# Nanobody mutations against a bacterial pyridoxamine 5'-phosphate oxidase N-terminal domain-containing protein

Target sequence: MNDATRLLGEQQYVELTTFRRNGTPVATPVWIAPDGDDLLIVTVDDTGKTKRLAHTARVELRPCDMRGRVDTDAPRYAARARVERGEAAVARVKKAVGAKYGWWYRALTLFEPVLDRLPGRKVRAAIIVTDVELLES

Starting nanobody, numbered sequentially along the chain: EVQLVESGGGLVQAGGSLRLSCVASGIEDPLEFMAWYRQPPGNERDWVATILYSVTKYADSVKGRFTVSRDNAKNTLYLQMNSLEPEDTATYYCWDFFNPIWGQGTLVTVSS

Backbone model:
């Protein structure tokens, strides 16, 4: 695991930027955790993030604070991301995120068995982040 | 970038009502999985209520008194608080599970 991947994996709050086809950046805070040489993000499939990743694997990441604010001096990282689907991928990312964020994240997931029975509920997916590289600010 | 801003807090007498708002900005997706938490003075944040799509759930201490709702046209989450008790005194925070950040909070003080 390179230093950039390790440093991002240690951050409590991280902003993921994905890009529209026209290059417009869209930044959102994410649950993110290290697993081996990868960073894993838990998300809901068929949303803005996963739709944009269907067109480009390019992403950027920046640490943010608990309110989602990015310090002007916060480092920027370039990376690549792909969406992985299915029970194994979702289990992997939920385990990694749960290990990083602790009971706080697991307390929220206590509602998941009820949620899994709801009609119209969107399927969860994993975003796998690789090739993390620090960018000049 | 996604930001959450709570409002509607204030000083209220026991038995009174307040309606809290949480306005999300910079969001792209609907506010589908949201929660309210509260932090009493000198204590940890406690869960209050969750809304996921059309399903709501409440902590036992607030059931029947608090109602969470959402207005997707305004990207706003609401917490209607009725029959307020001094134990409800806290800073109230909204939370977006899919964009895991906190707002700044809004203080509710319930006097006896």
């Amino acid at each position: 695991m390179n230093d950039a991947t390790r440093l991002l994996g240690e951050q409590q709050y991280v902003e993921l930027t994905t890009f529209r086809r026209n290059g417009t950046p869209v930044a959102t805070p994410v649950w993110i955790a290290p697993d081996g040489d990868d960073l894993l993000i838990v998300t809901v499939d068929d949303t803005g993030k996963t739709k944009r990743l269907a067109h480009t694997a390019r992403v950027e990441l920046r640490p943010c604070d608990m309110r989602g604010r990015v310090d002007t001096d916060a480092p920027r990282y370039a990376a690549r991301a792909r969406v992985e689907r299915g029970e194994a991928a979702v289990a992997r990312v939920k385990k990694a995120v749960g290990a990083k964020y602790g009971w706080w994240y697991r307390a929220l997931t206590l509602f998941e068995p009820v949620l899994d029975r709801l009609p119209g509920r969107k399927v969860r997916a994993a975003i796998i982040v690789t090739d993390v590289e620090l960018l000049e600010s | 970038e996604v930001q959450l801003v709570e409002s509607g807090g204030g000083l209220v007498q026991a038995g009174g009502s307040l309606r809290l708002s949480c306005v999300a900005s910079g969001i792209e997706d609907p506010l589908e999985f949201m929660a309210w938490y509260r932090q009493p003075p000198g204590n940890e944040r406690d869960w209050v209520a969750t809304i996921l799509y059309s399903v709501t759930k409440y902590a036992d201490s607030v059931k029947g008194r608090f109602t969470v709702s959402r207005d997707n046209a305004k990207n706003t989450l609401y917490l209607q608080m009725n029959s307020l008790e001094p134990e409800d005194t806290a800073t109230y925070y909204c939370w977006d599970f899919f964009n895991p950040i906190w707002g700044q909070g809004t203080l509710v003080t319930v006097s006896s």

All structures and effects described here were computed, and none was confirmed by experiment.

## Proline in place of Glu28

Glu28, in the binder's CDR1, formed salt bridges with target Arg20 and Arg52. The candidate with proline scored far below the starting design and could not be docked reliably. Proline removes the negative charge and restricts the backbone, and either could explain the loss.

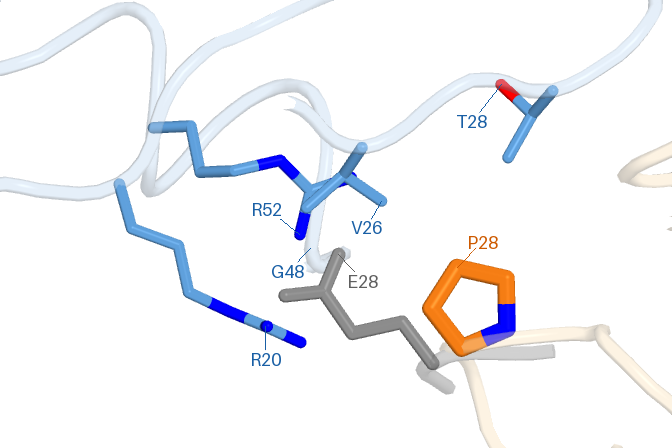
Proline in place of Glu28 near target Arg20 and Arg52, with the old side chain gray, the new one orange and target residues blue. In every panel, a dashed line is a polar contact in that particular model; the text goes by what most predictions agree on, which may be fewer bonds.

## Aspartate in place of Glu28, arginine in place of Lys57, tyrosine in place of Asn99

Besides Glu28, this candidate changed Lys57 in CDR2, which lay against target Phe111 and Val114, and Asn99 in CDR3, which touched target Pro29. It scored level with the starting design and was not kept. Asp28 bridged only to Arg52, Arg57 touched only Phe111, and Tyr99 met target Thr28. Preserving both charges may have limited the disruption.

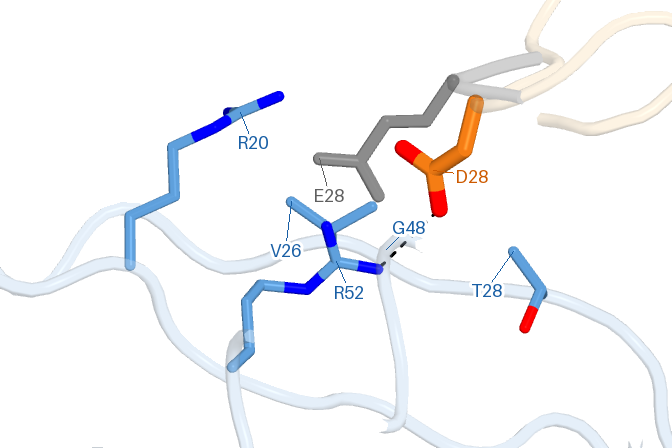
Aspartate in place of Glu28, beside target Arg20 and Arg52.

## Leucine in place of Asp29

The binder's Asp29, in CDR1, hydrogen-bonded to the backbone of target Gly48. With leucine, the modelled interaction became much weaker and the placement uncertain. A hydrocarbon side chain cannot accept that bond, which probably contributed.

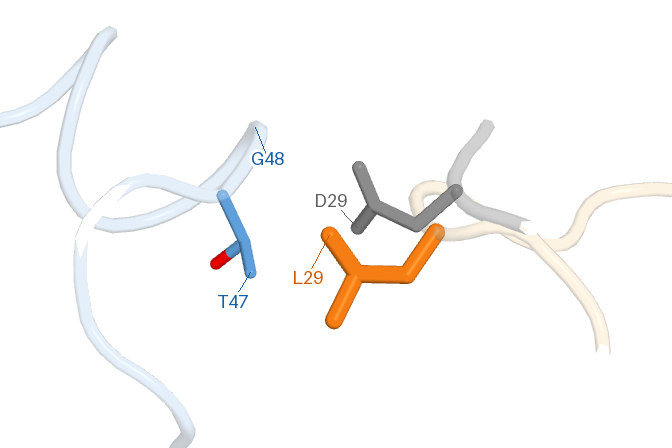
Leucine in place of Asp29, overlaid on the earlier pose near target Thr47 and Gly48.

## Isoleucine in place of Lys57, methionine in place of Phe97, valine in place of Pro100

Lys57 touched target Phe111 and Val114. In CDR3, Phe97 rested on target Leu108 and made a backbone hydrogen bond to Trp31, while Pro100 covered target Pro29, Val30 and Trp31. The candidate scored below the starting design. Ile57 lost Val114, Met97 lost the hydrogen bond and Val100 lost Pro29, so the cost may have been shared.

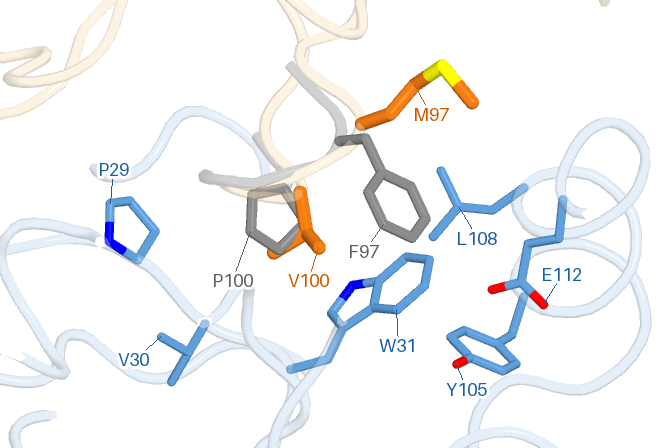
Valine in place of Pro100 and methionine in place of Phe97, near target Pro29, Val30, Trp31 and Leu108.

## Tyrosine in place of Phe33, isoleucine in place of Pro100, threonine in place of Ile101

Phe33 in CDR1 only grazed target Leu108. Pro100 covered target residues 29 to 31, and Ile101 lay against target Pro29, Met66, Arg67 and Gly68. Together the mutations greatly weakened the modelled interaction, leaving no dependable pose. Disturbed CDR3 packing was a plausible cause, although no mutation was isolated.

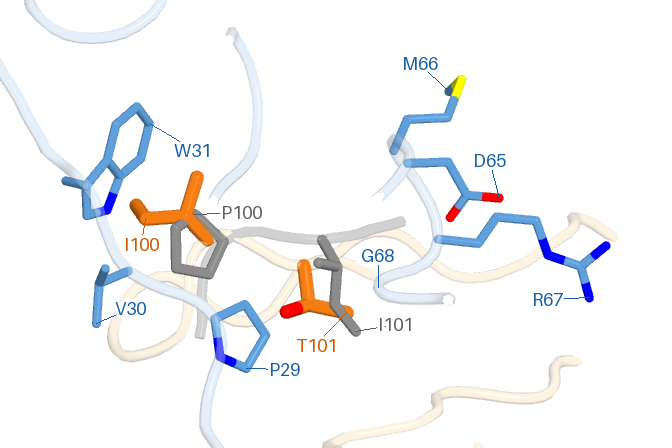
Isoleucine in place of Pro100 and threonine in place of Ile101, overlaid on the earlier pose near target Pro29, Trp31 and Met66.

## Valine in place of Trp95

Trp95 in the binder's CDR3 touched target Trp31 and Trp104. Valine left the modelled interaction essentially unchanged and was not adopted. It made no consistent contact with the target, suggesting that the large ring was dispensable in this design.

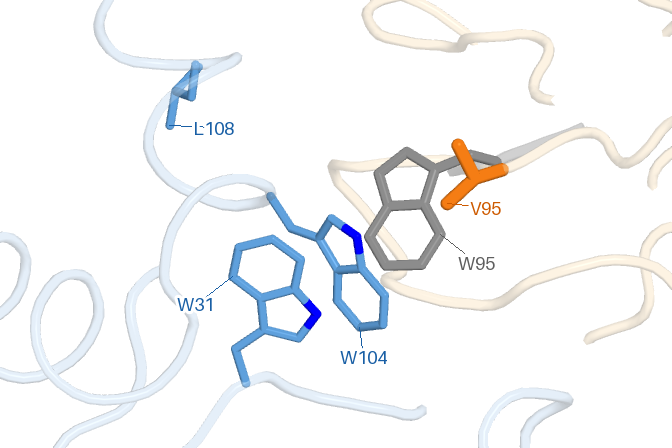
Valine in place of Trp95, near target Trp31, Trp104 and Leu108.

## Glycine in place of Glu28, asparagine in place of Asp29, alanine in place of Pro100

The original residues engaged target Arg20 and Arg52, the Gly48 backbone, and residues 29 to 31, respectively. This candidate fell far below the starting design, and its position on the target was unresolved. It removed two negative charges and a rigid ring, any of which might have mattered.

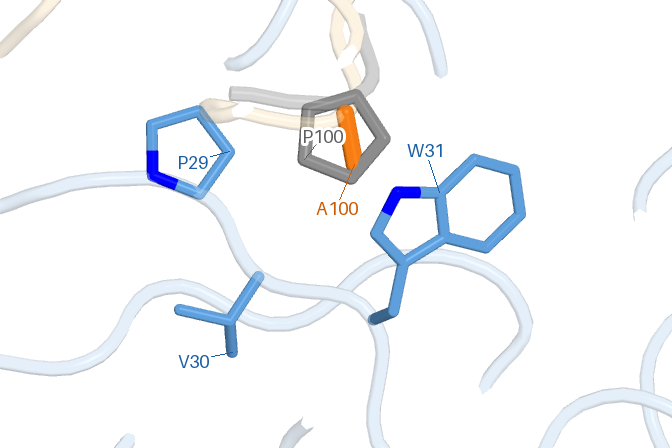
Alanine in place of Pro100, overlaid on the earlier pose beside target Pro29, Val30 and Trp31.

## Leucine in place of Phe33, tyrosine in place of Phe97, valine in place of Ile101

Phe33 and Phe97 both bordered target Leu108, Phe97 also bonded to Trp31, and Ile101 spanned target Pro29 and residues 66 to 68. The modelled interaction became weaker. Leu33 reached target Leu108 and Phe111, and Tyr97 added Ala107, but Val101 lost Met66 and Gly68. Reduced coverage of that loop may have outweighed the gains.

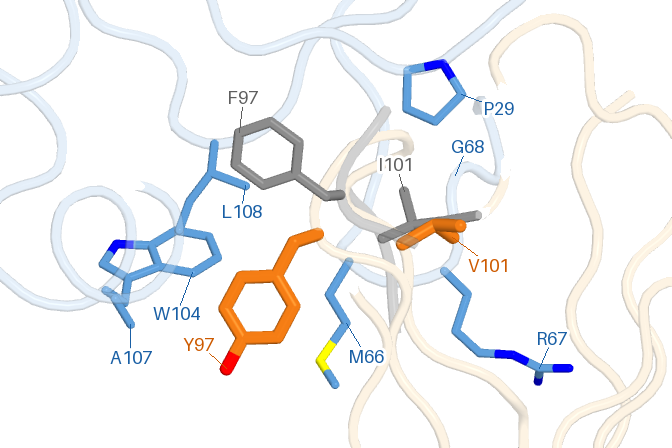
Tyrosine in place of Phe97 and valine in place of Ile101, near target Met66, Arg67, Ala107 and Leu108.

## Valine in place of Leu52, isoleucine in place of Lys57, methionine in place of Pro100

Leu52 and Lys57 in CDR2 met a target helix, the first at Leu115 and the second at Phe111 and Val114. Pro100 covered target residues 29 to 31. The candidate scored below the starting design, with a pose too uncertain for contacts to explain the decline.

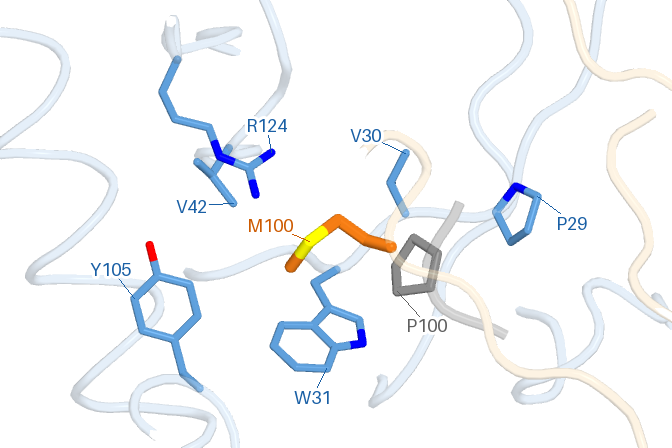
Methionine in place of Pro100, near target Pro29, Val30 and Trp31.

## Serine in place of Pro100

Here the binder's Pro100, against target Pro29, Val30 and Trp31, was changed alone. The modelled interaction weakened sharply, and no reliable complex emerged. Proline probably supplied both a nonpolar surface and a constrained loop shape, a combination that none of its replacements offered.

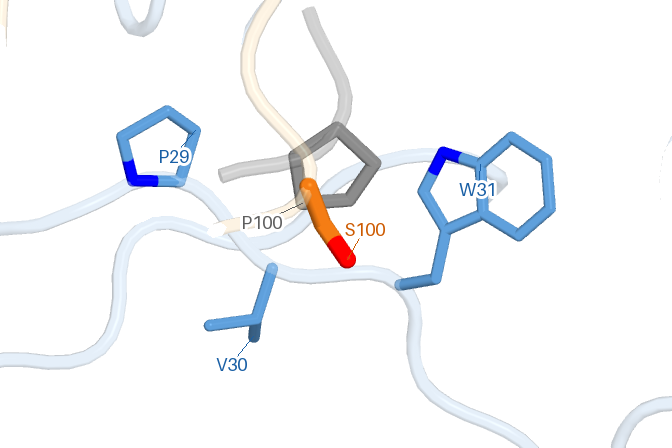
Serine in place of Pro100, beside target Pro29, Val30 and Trp31.

## Threonine in place of Asp29

This mutation replaced the binder residue bonded to the backbone of target Gly48. The candidate scored far below the starting design and had no trustworthy placement. Since threonine can hydrogen-bond yet fared poorly, like leucine, aspartate's charge or geometry probably mattered.

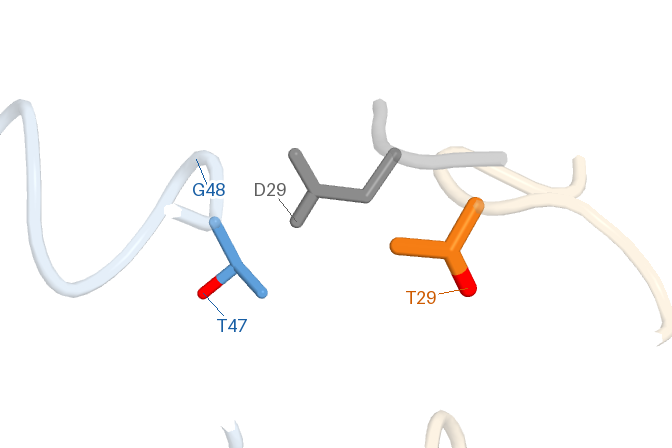
Threonine in place of Asp29, near target Thr47 and Gly48.

## Phenylalanine in place of Leu52

The binder's Leu52 rested against target Leu115. Phenylalanine scored about the same, so the starting sequence remained the best design so far. The ring reached target Phe111, Val114, Leu115 and Leu118, while binder Trp95 lost target Trp104. Broader hydrophobic contact here brought no net benefit.

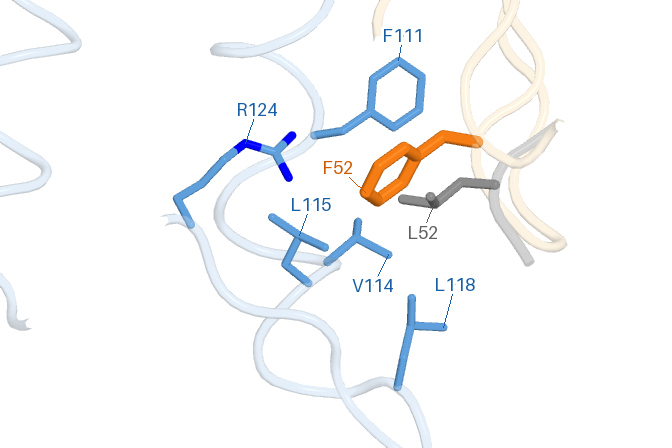
Phenylalanine in place of Leu52, among target Phe111, Val114, Leu115 and Leu118.

## Leucine in place of Phe98

Phe98 in CDR3 touched Val44 on a target strand. With leucine the modelled interaction grew stronger, and this candidate became the best design so far. Leu98 touched the same valine, so the contacts did not explain the gain. A smaller, more flexible side chain may have fitted more easily.

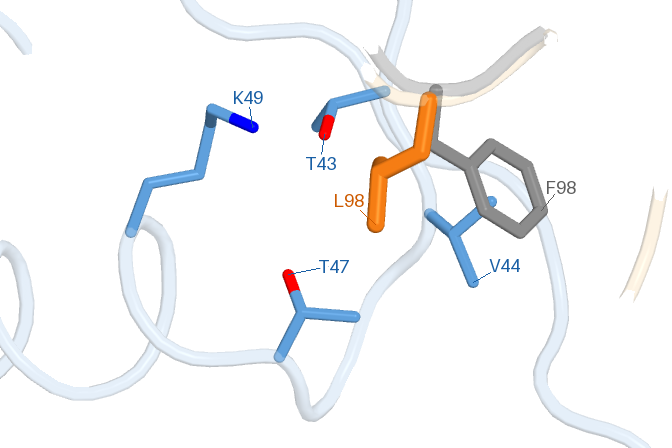
Leucine in place of Phe98, near target Thr43, Val44 and Lys49.

## Glycine in place of Tyr53, glutamine in place of Leu98, serine in place of Ile101

Tyr53 in CDR2 lay against target Leu115, Leu118 and Arg121 and hydrogen-bonded to the Lys122 backbone. Leu98 touched target Val44, and Ile101 spanned target Pro29 and residues 66 to 68. The candidate scored far below the Leu98 design. Gly53 made no lasting contact, Ser101 kept only Pro29, and binder Phe97 lost its bond to target Trp31. These losses apparently outweighed a new backbone hydrogen bond between Gln98 and target Lys49.

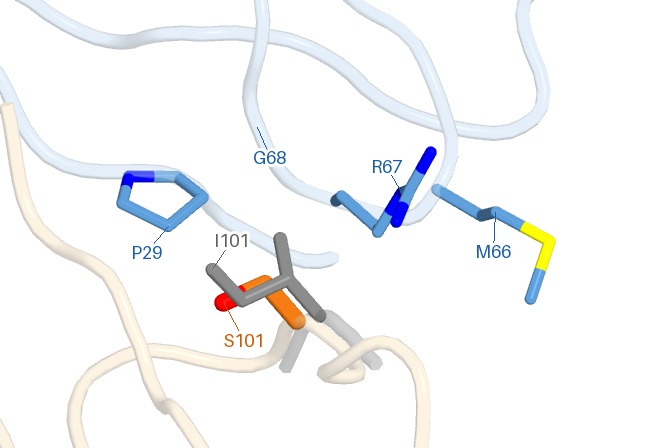
Serine in place of Ile101, near target Pro29, Met66, Arg67 and Gly68.

## Aspartate in place of Glu28

In the best design so far, Glu28 formed a salt bridge with target Arg52. Aspartate made no appreciable difference to the modelled interaction, and glutamate was retained. Asp28 kept the bridge and bonded to the backbone of target Lys49, although binder Phe33 and Tyr53 lost contacts. Charge seemed to matter more than length.

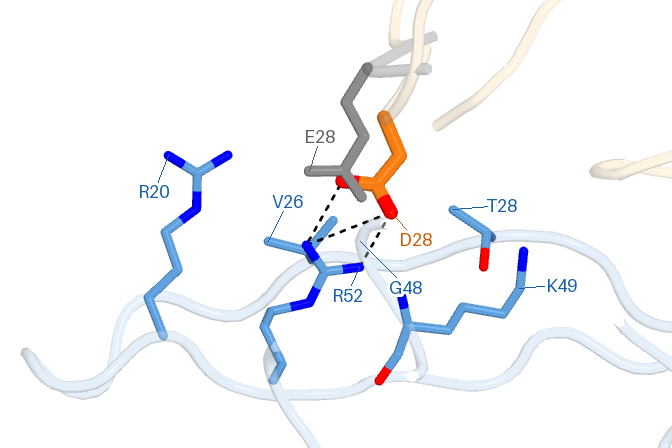
Aspartate in place of Glu28, near target Lys49 and Arg52.

## Tyrosine in place of Phe33, tryptophan in place of Lys57, proline in place of Asn99

Phe33 now touched target Leu108 and Phe111, Lys57 touched Phe111, and Asn99 touched target Pro29. This candidate scored above the best design so far, and all three mutations were kept.

The pose shifted. Tyr33 hydrogen-bonded to the Leu108 backbone, Pro99 stayed against Pro29, and Trp57 had no stable contact. Binder Asp29 gained a hydrogen bond to target Thr47 and a salt bridge to Lys49. The new polar contacts or a stiffer CDR3 may have helped, but no single mutation could be credited.

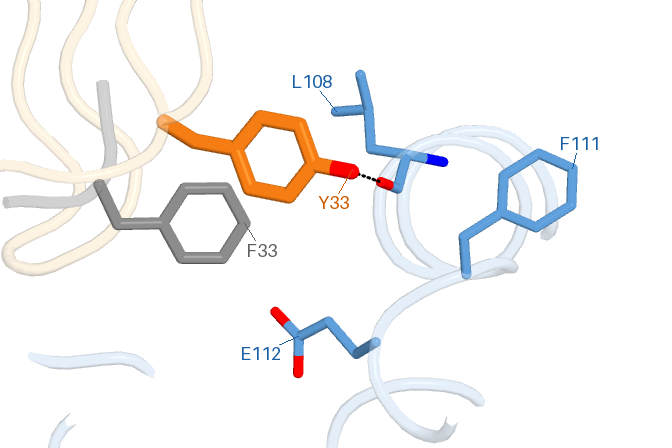
Tyrosine in place of Phe33, near target Leu108, Phe111 and Glu112.

## Serine in place of Asp29

Asp29 now touched target Val44 as well as bonding to Thr47 and Lys49. Serine weakened the modelled interaction and was discarded. It merely brushed Thr47, and binder Glu32 lost a salt bridge to target Arg121. As with leucine and threonine, an uncharged side chain appeared unable to replace the carboxylate.

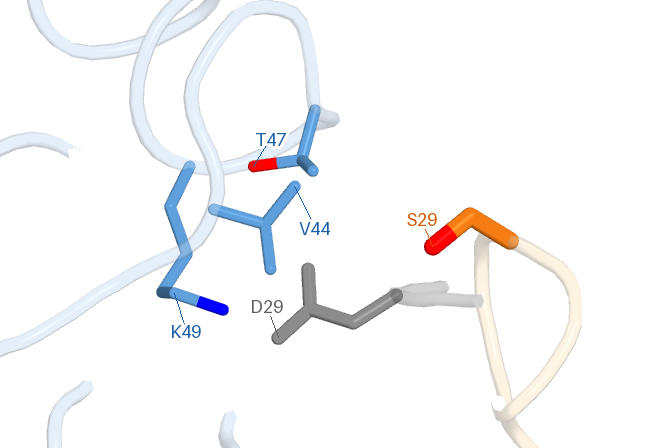
Serine in place of Asp29, near target Val44, Thr47 and Lys49.

## Phenylalanine in place of Glu32

Glu32 in CDR1 formed salt bridges with target Arg121 and Arg124. The candidate with phenylalanine scored above the best design so far and replaced it. Phe32 settled against target Val44, Leu115 and Lys122, and binder Tyr33 gained target Thr109 and Glu112, although Asp29 lost its bonds to Thr47 and Lys49. Burying nonpolar surface was probably worth more than the salt bridges, which compete with water.

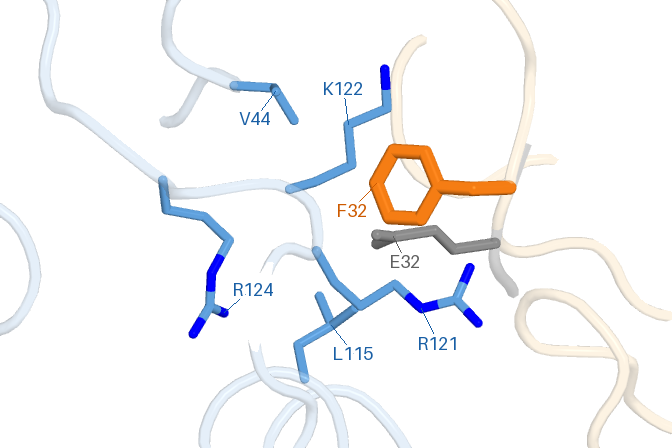
Phenylalanine in place of Glu32, among target Val44, Leu115, Arg121, Lys122 and Arg124.

## The resulting design and the target's preferences

The last candidate was the best overall. It carried Phe32, Tyr33, Trp57, Leu98 and Pro99, and scored far above the starting design with a confidently predicted interface.

Final nanobody: EVQLVESGGGLVQAGGSLRLSCVASGIEDPLFYMAWYRQPPGNERDWVATILYSVTWYADSVKGRFTVSRDNAKNTLYLQMNSLEPEDTATYYCWDFLPPIWGQGTLVTVSS

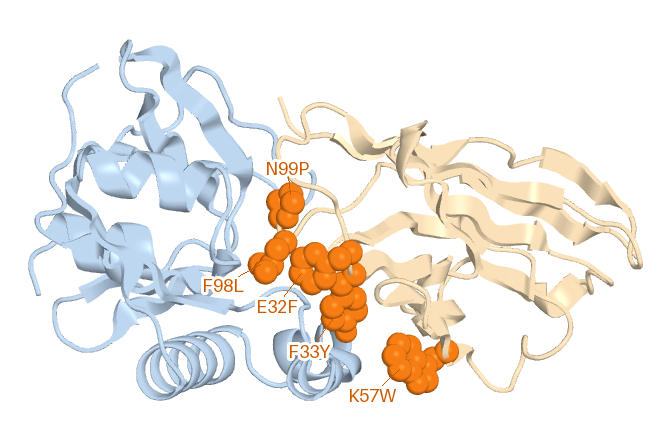
The final complex, with the target pale blue, the binder pale orange and side chains that differ from the start as orange spheres.

In CDR1, the predictions favored either acidic residue at position 28, facing target Arg52, and aspartate at 29, beside the Gly48 backbone. They preferred phenylalanine to glutamate at 32, against target Val44 and Leu115. Tyr33 bonded to the backbone of the target helix around Leu108, while Leu52, Tyr53 and Trp57 covered its hydrophobic face from Phe111 to Leu118. The value of Tyr33, Tyr53 and Trp57 was never tested singly.

In CDR3, the predictions favored leucine over phenylalanine at 98 and proline at 100, against target Pro29, Val30 and Trp31. Less directly, they supported keeping Phe97, with its backbone bond to Trp31, and Ile101, beside target Pro29 and Arg67. They argued against proline at 28, uncharged residues at 29 and replacement of Pro100, and gave no reward for extra bulk at 52.